# Substitutions in an antibody Fv against antitoxin HicB

The target is antitoxin HicB from Fibrobacter: MNYVARFFKDGDGIGVEFPDVPGAFTCADSMEEAKQMAKECLDGVLSVMLDRRDPLPEAKTKADPKRRLFPVFVDERLAIAYSVFEARRGKSAAEISRRMGISRQAYQRLEDPKSSLSVSTLIKLADALGKKLEVRLV

The starting Fv, numbered sequentially along each chain, is: VH: EVQLQESGPGLAKPSQTLSLTCSVTGSSITSEPWNWIRKFPGNKLEYMGYIRRSGSTSYNPSLKSQISITRDTSKNHYYLQLNSVTTEDTATYYCARFSPNFFLSEVWGTGTTVTVSS VL: DIVLTQSPASLPVSLGQRATISCRASKSVDDDENHLVHWYQQKPGQPPKPLIYLDSNLESGVPARFSGSGSGTDFTLNIHPVEEEDAATYYCQHPQPGSLTFGGGTKLEIK

Co-folded model of the target and the binder:
Amino acid sequence: MNYVARFFKDGDGIGVEFPDVPGAFTCADSMEEAKQMAKECLDGVLSVMLDRRDPLPEAKTKADPKRRLFPVFVDERLAIAYSVFEARRGKSAAEISRRMGISRQAYQRLEDPKSSLSVSTLIKLADALGKKLEVRLV
Amino acid sequence: EVQLQESGPGLAKPSQTLSLTCSVTGSSITSEPWNWIRKFPGNKLEYMGYIRRSGSTSYNPSLKSQISITRDTSKNHYYLQLNSVTTEDTATYYCARFSPNFFLSEVWGTGTTVTVSS
Amino acid sequence: DIVLTQSPASLPVSLGQRATISCRASKSVDDDENHLVHWYQQKPGQPPKPLIYLDSNLESGVPARFSGSGSGTDFTLNIHPVEEEDAATYYCQHPQPGSLTFGGGTKLEIK
């Protein structure tokens, strides 16, 4: 899961925005710092959006180094938690937790980006949601 | 707890340089971005500029030729300098900290009023 | 450059009613960026305080009777029900570095 950031001149420093993620702005004093700040900014905004149960933003903007458009990867645990939330959209958490044989409280940890999830738990969760689990190392 | 307090001359004459100090307690001025905002007699607010963690700056383009923001990290103070003031620079001046995210002005000083008059 | 236009400039409201404050961002002919605003509350004799960030997110300690929304260049702050302590001037702000602009303010008055 990644979103493209635009890097631009801001006074003596560098500004950062995400065309596809409204409200994700930051700044830095160098390009190296700007890339790091862009990641912290993206993760922060998406974490807030997940807490609000907002739809996951569509990643429409393509990377283009000539226009200073670079991909920024979302924290993997946050990306997994948001993906689980999106896959459950339109279904009750109570129903999914029953299918998994766990409490609703235990289920809510599976949608929490701070939780550590095992591969076997993800497999069971995908099955309960009627989804396929695909894992790629990029 | 972070607290900000502005101080300045109260009165300035046209063509002079206006110099203001923001005294910060409860946080290091090198850990966050810090800005200056002013409120005109008609209750209009104007962003003036800010200083980043490194000490680099960004200014409102309308003020670019007049404004300078600096800091003294040993005193934990940052400063506003506005050159060649006119009566239109009469305002209440606020210092404020930006949130680490989203550029929200999260903590404001109490404000200091400067009158520019002959 | 972005200009934020707030309306109304003055809003008299009875206790318990809904107050609706509008903020609109201008744009140039070639500007198609999405815009976001923060909202600040300034009570008499006090500095402004943050109220809502990124259109709709309430700051810590802000009552649930405050809400915000936005779409494109149009943003709205709602207060329902209005209470006596809500008498203040409200400002929207565009938070982008280099384009940090404020709306002209809306003075909420209790009838």

All structures and binding outcomes here are computational predictions, and none has been measured.

## 1. Light position 96

Light Q96, in CDR-L3, rests against target F25. Does predicted binding go down after a substitution of Q to P at light position 96?

Yes, it goes down, and the starting design remains the template on which the next trial builds. The variant has no reliable pose, so its contacts are unknown. Proline restricts the backbone and has less reach than glutamine, either of which could disturb the contact with target F25.

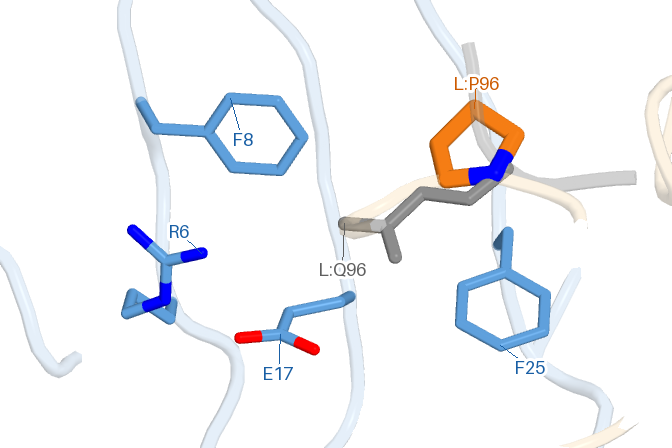
Q to P at light position 96 beside target F8, E17 and F25, with the old side chain in gray, the new one in orange and target residues in blue. Dashes in these pictures mark polar contacts in a single prediction; the discussion ignores those that don't recur across predictions.

## 2. Heavy positions 56 and 58

In CDR-H2, heavy S56 hydrogen-bonds to target D29, and heavy S58 to target D10. Is a variant with S to Y at heavy position 56 and S to H at heavy position 58 predicted to be the better binder?

No, it is predicted to be worse, and the template stays. The variant cannot be placed on the target with confidence. Rings may fit poorly where small hydroxyl groups meet the two aspartates, though the effects of the two substitutions cannot be separated.

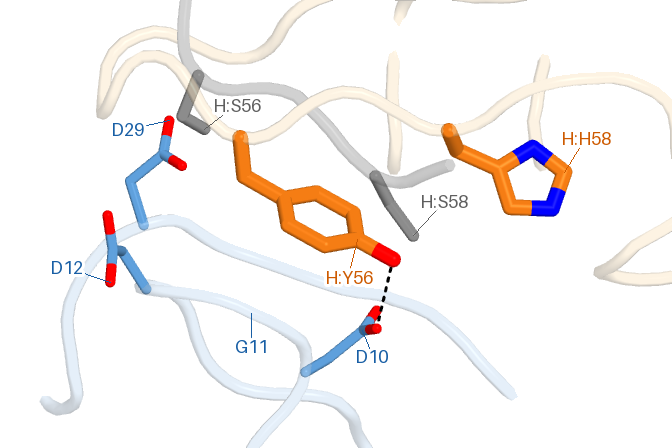
S to Y at heavy position 56 and S to H at heavy position 58, with target D10, D12 and D29.

## 3. Heavy position 52 and light position 98

Heavy R52, in CDR-H2, forms salt bridges with target D10 and D29, hydrogen-bonds to the D10 backbone and lies against target C27. Light G98, in CDR-L3, only grazes target D10. Would R to Y at heavy position 52, with G to H at light position 98, make the Fv bind any differently from the template?

Yes, it is expected to bind more weakly, so neither substitution is kept. No dependable pose emerges. Removing a positive charge near the aspartates without supplying another may be costly, as may putting a ring in place of glycine.

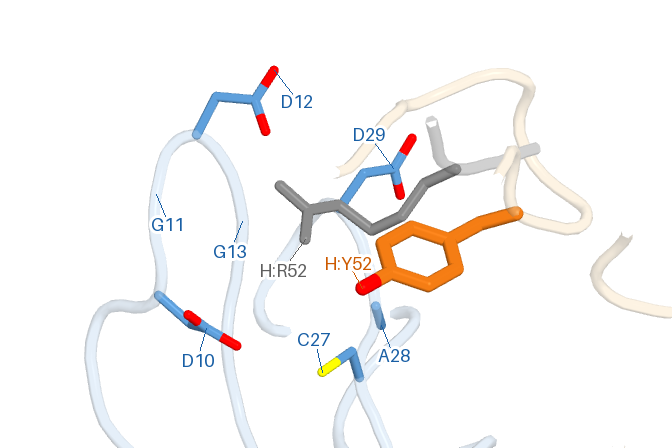
R to Y at heavy position 52, with target D10, C27 and D29.

## 4. Heavy position 56 and light position 36

Heavy S56 hydrogen-bonds to target D29, while light L36, in CDR-L1, leans on target P22. True or false: S to Y at heavy position 56, with L to R at light position 36, changes predicted binding very little?

False: predicted binding deteriorates, and the template is unchanged. The new contacts are too uncertain to read. Both variants with heavy Y56 fare worse, which suggests crowding near target D29, but neither tests it alone. A charge beside the nonpolar target P22 could also contribute.

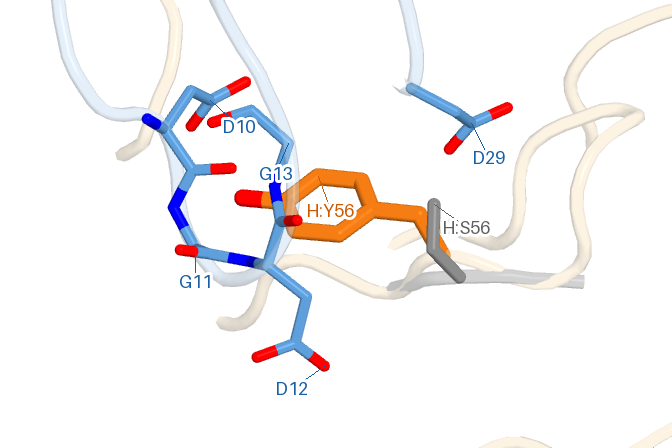
S to Y at heavy position 56, with the variant laid onto the template's pose near target D10, D12 and D29.

## 5. Light positions 54 and 96

Light L54, in CDR-L2, sits against target G23, and light Q96 against target F25. Does predicted affinity improve with L to Y at light position 54 and Q to V at light position 96?

No, predicted affinity drops, and both substitutions are set aside. Without a trustworthy pose, the explanation is tentative. Tyrosine may be too bulky beside target G23, and valine, like proline earlier, may be too short to preserve the contact with target F25.

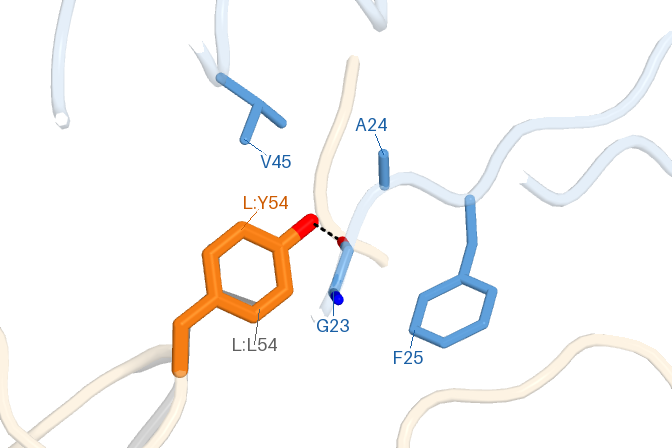
L to Y at light position 54, with target G23, F25 and V45.

## 6. Heavy positions 52 and 58, light position 56

Heavy R52 pairs with target D10 and D29, heavy S58 hydrogen-bonds to target D10, and light S56, in CDR-L2, hydrogen-bonds to target R52. Would R to K at heavy position 52, S to R at heavy position 58 and S to G at light position 56 together hurt binding?

Yes, they are predicted to hurt, and the template stands. The modelled pose is unreliable, but extra positive charge near the aspartates is evidently not enough in this combination. Lysine cannot reproduce arginine's hydrogen-bond geometry and two serine hydroxyls disappear, and any of these losses might matter.

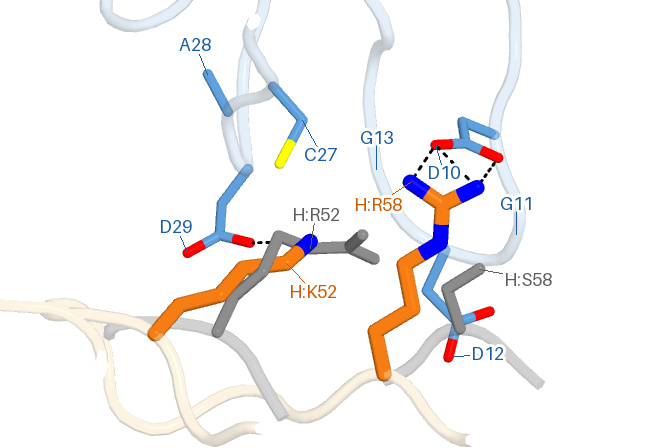
R to K at heavy position 52 and S to R at heavy position 58, with target D10, D12 and D29.

## 7. Heavy position 101

Heavy N101, in CDR-H3, makes only glancing contact with target C41. Does predicted binding fall after N to V at heavy position 101?

No, it rises instead, and by a large margin. This variant becomes the template.

Heavy V101 only brushes target F25, T26 and C41, so its own contacts hardly explain so large a gain. Elsewhere, heavy R52 gains packing against target G13 and A28, and heavy S56 against target D12. A nonpolar side chain may suit this largely hydrophobic patch better than an amide and let the whole Fv settle more closely.

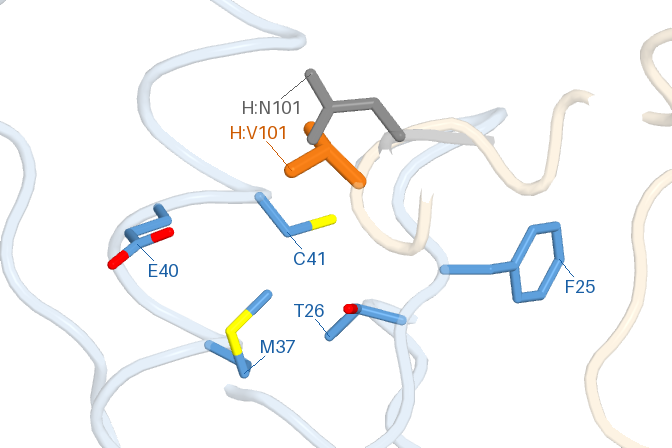
N to V at heavy position 101, with target F25, T26 and C41.

## 8. Heavy positions 50 and 52

Heavy Y50, in CDR-H2, hydrogen-bonds to target D10 and touches target C27. Heavy R52 now holds target D10 by a salt bridge and a hydrogen bond to its backbone, and lies against target G13, C27 and A28. Is the variant with Y to R at heavy position 50 and R to L at heavy position 52 predicted to bind better?

Yes, it is predicted to bind better, and both substitutions enter the template.

Heavy R50 takes over the salt bridge to target D10, while heavy L52 fits against target A28 and D29. Heavy V101 reaches target G44, heavy F102 reaches target G23, and light N34 hydrogen-bonds to the backbone of target P19. Contacts from heavy P100, light N57 and light P97 are lost. The pair probably works by relocating the positive charge, which would explain why heavy R52 can be given up here, although neither substitution is tested alone.

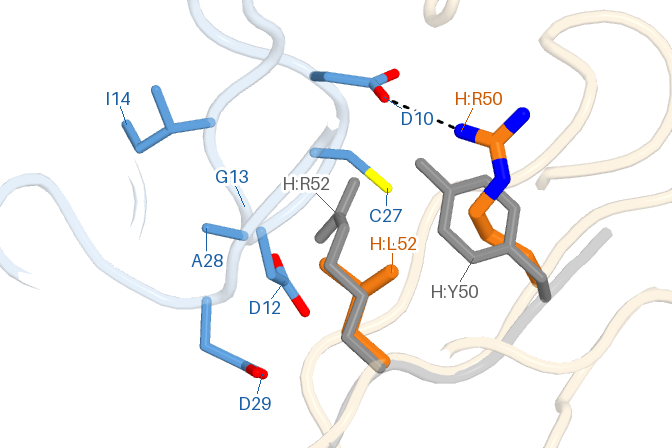
Y to R at heavy position 50 and R to L at heavy position 52, with target D10, C27, A28 and D29.

## 9. Heavy position 102

Heavy F102, in CDR-H3, nestles against target G23, V45 and V48. Would F to N at heavy position 102 leave the Fv binding any differently from the template?

Yes, it is predicted to bind far more weakly, so the phenylalanine stays. No credible pose is found for the variant. The two target valines present a hydrophobic helix surface, which a small polar amide probably covers much less well than an aromatic ring.

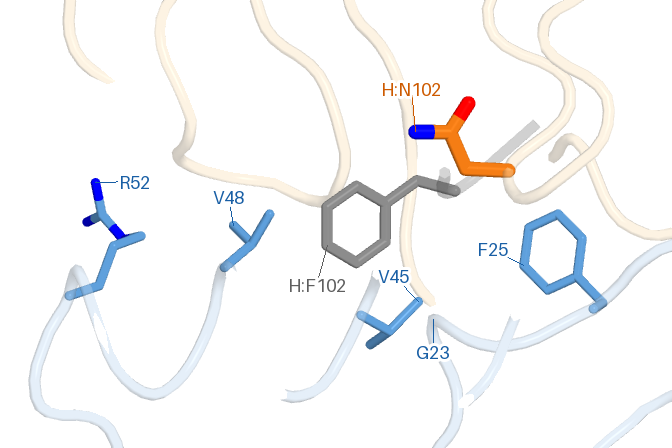
F to N at heavy position 102, with target G23, V45 and V48.

## 10. Heavy positions 33 and 54, light position 36

Heavy P33, in CDR-H1, scarcely reaches target C27. Heavy S54, in CDR-H2, touches target D29 and hydrogen-bonds to it through its own backbone, while light L36 contacts target P22 and F25. True or false: P to Y at heavy position 33, S to K at heavy position 54 and L to V at light position 36 together make little predicted difference?

False: predicted binding improves, and all three join the template.

Heavy Y33 lies against target C27 and hydrogen-bonds to its backbone. Heavy K54 keeps the serine's contacts, and light V36 meets target P22 and G23. The backbones of heavy T57 and P100 gain hydrogen bonds to target D12 and T26 respectively, while heavy R53 and V101 lose some packing on the target helix. The tyrosine's reach to the target strand is a plausible cause, but the credit belongs to the set.

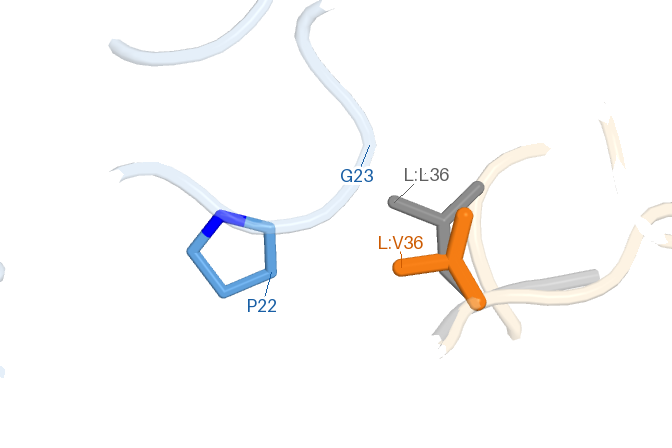
L to V at light position 36, with the earlier binder laid onto the variant's pose beside target P22 and G23.

## 11. Heavy position 98

Heavy F98, in CDR-H3, has only marginal contact with target C27. Does F to L at heavy position 98 improve predicted affinity?

No, predicted affinity is about steady, and the template keeps heavy F98. The leucine makes no lasting contact with the target. Light L54 gains contact with target G23 while heavy F103 loses contact with target F25, so small shifts around a peripheral position may cancel out.

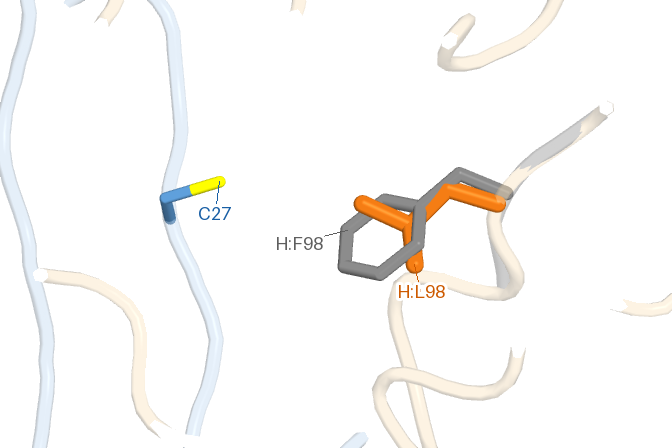
F to L at heavy position 98, with target C27.

## 12. Heavy positions 50, 54 and 102

Heavy R50 forms a salt bridge with target D10 and touches target C27. Heavy K54 contacts target D29, and heavy F102 covers target G44, V45 and V48. Would three heavy substitutions, R to Y at position 50, K to R at position 54 and F to I at position 102, hurt binding?

Yes, they are predicted to hurt, and none is carried forward.

Heavy Y50 still touches target C27 but offers target D10 only a hydrogen bond. Heavy R54 keeps the lysine's contacts, heavy I102 merely skims target F25 and V45, and heavy Y33 loses its hold on target C27. The missing salt bridge and thinner hydrophobic cover are the likeliest causes, in unknown shares.

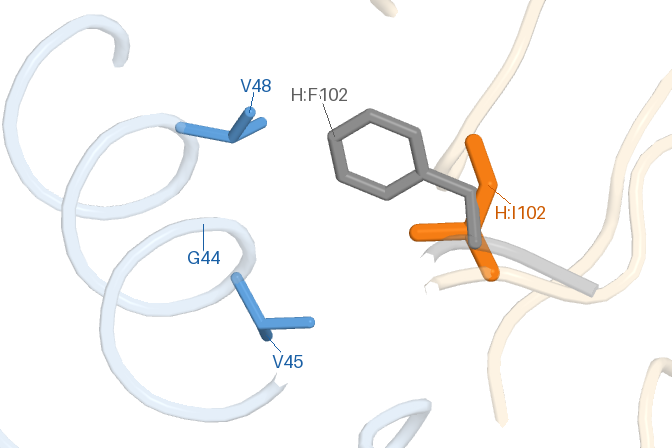
F to I at heavy position 102, with target G44, V45 and V48.

## 13. Heavy position 53

Heavy R53, in CDR-H2, forms a salt bridge with target E33, and its backbone hydrogen-bonds to target D29. Does predicted binding decline after R to F at heavy position 53?

Yes, it declines, and the template keeps the arginine. Heavy F53 retains the backbone bond but cannot pair with target E33. Heavy K54 takes up that salt bridge, apparently without making good the loss, perhaps because a nonpolar ring suits these acidic surroundings poorly.

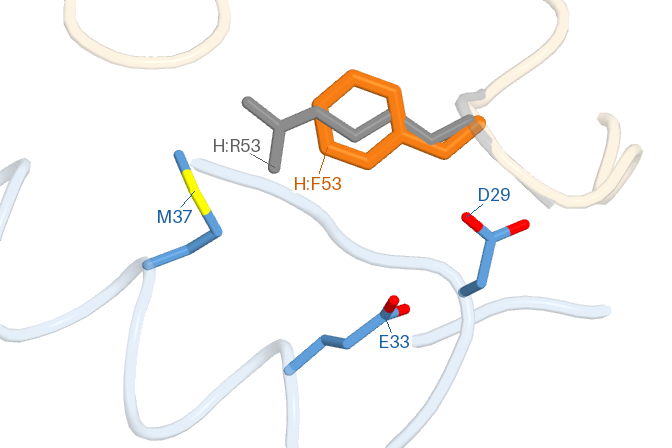
R to F at heavy position 53, with target D29, E33 and M37.

## 14. Heavy position 103 and light position 99

Heavy F103, in CDR-H3, lies along target F25, T26 and C27, whereas light S99, in CDR-L3, has no persistent target contact. Is the variant with F to M at heavy position 103 and S to Y at light position 99 predicted to be the better binder?

No, it is predicted to be comparable, and the template is retained. Heavy M103 covers the same three residues, light Y99 makes no stable contact, and light P95 gains one with target F25. A large, flexible hydrophobic side chain seems able to stand in for the ring.

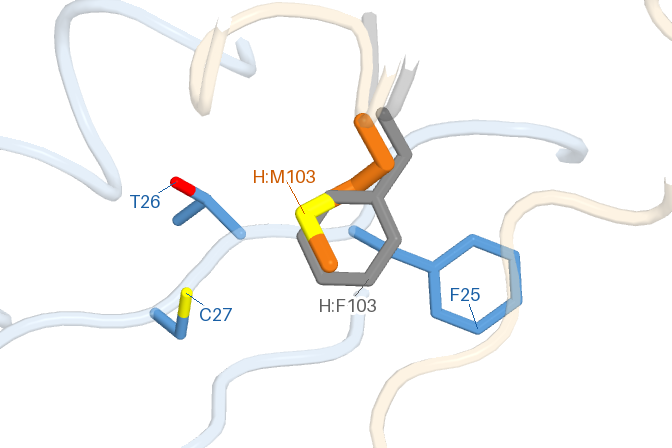
F to M at heavy position 103, with target F25, T26 and C27.

## What the predictions favor against HicB

The best design comes from trial 10 and is predicted to bind far better than the start. It carries heavy Y33, R50, L52, K54 and V101, together with light V36.

Its sequence is: VH: EVQLQESGPGLAKPSQTLSLTCSVTGSSITSEYWNWIRKFPGNKLEYMGRILRKGSTSYNPSLKSQISITRDTSKNHYYLQLNSVTTEDTATYYCARFSPVFFLSEVWGTGTTVTVSS VL: DIVLTQSPASLPVSLGQRATISCRASKSVDDDENHVVHWYQQKPGQPPKPLIYLDSNLESGVPARFSGSGSGTDFTLNIHPVEEEDAATYYCQHPQPGSLTFGGGTKLEIK

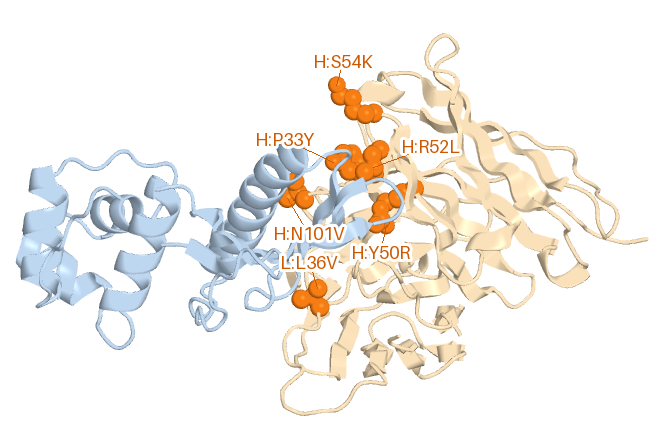
The whole final complex, with the target in pale blue, the binder in pale orange and the side chains that differ from the start as orange spheres.

Facing the target's acidic residues, the predictions favor well-placed arginines: heavy R50 for target D10, accompanied by a nonpolar heavy L52, and heavy R53 for target E33. The small hydroxyl side chains of heavy S56 and S58 bond to target D29 and D10, helped at D29 by the CDR-H2 backbone.

Facing the target's strand and helix, they favor a hydrophobic CDR-H3, with valine at heavy position 101, phenylalanine at 102, and phenylalanine or perhaps methionine at 103. Heavy Y33 adds a bond to the target C27 backbone. Light V36, L54, Q96 and P97 supply further packing, and the polar light S56 and N57 bond to target R52.

The predictions most clearly disfavor asparagine at heavy position 101 or 102 and phenylalanine at heavy position 53, as well as proline at light position 96. Less certainly, because the substitutions come in groups, they disfavor bulky residues at heavy positions 56 and 58 and leaving target D10 without a charged partner.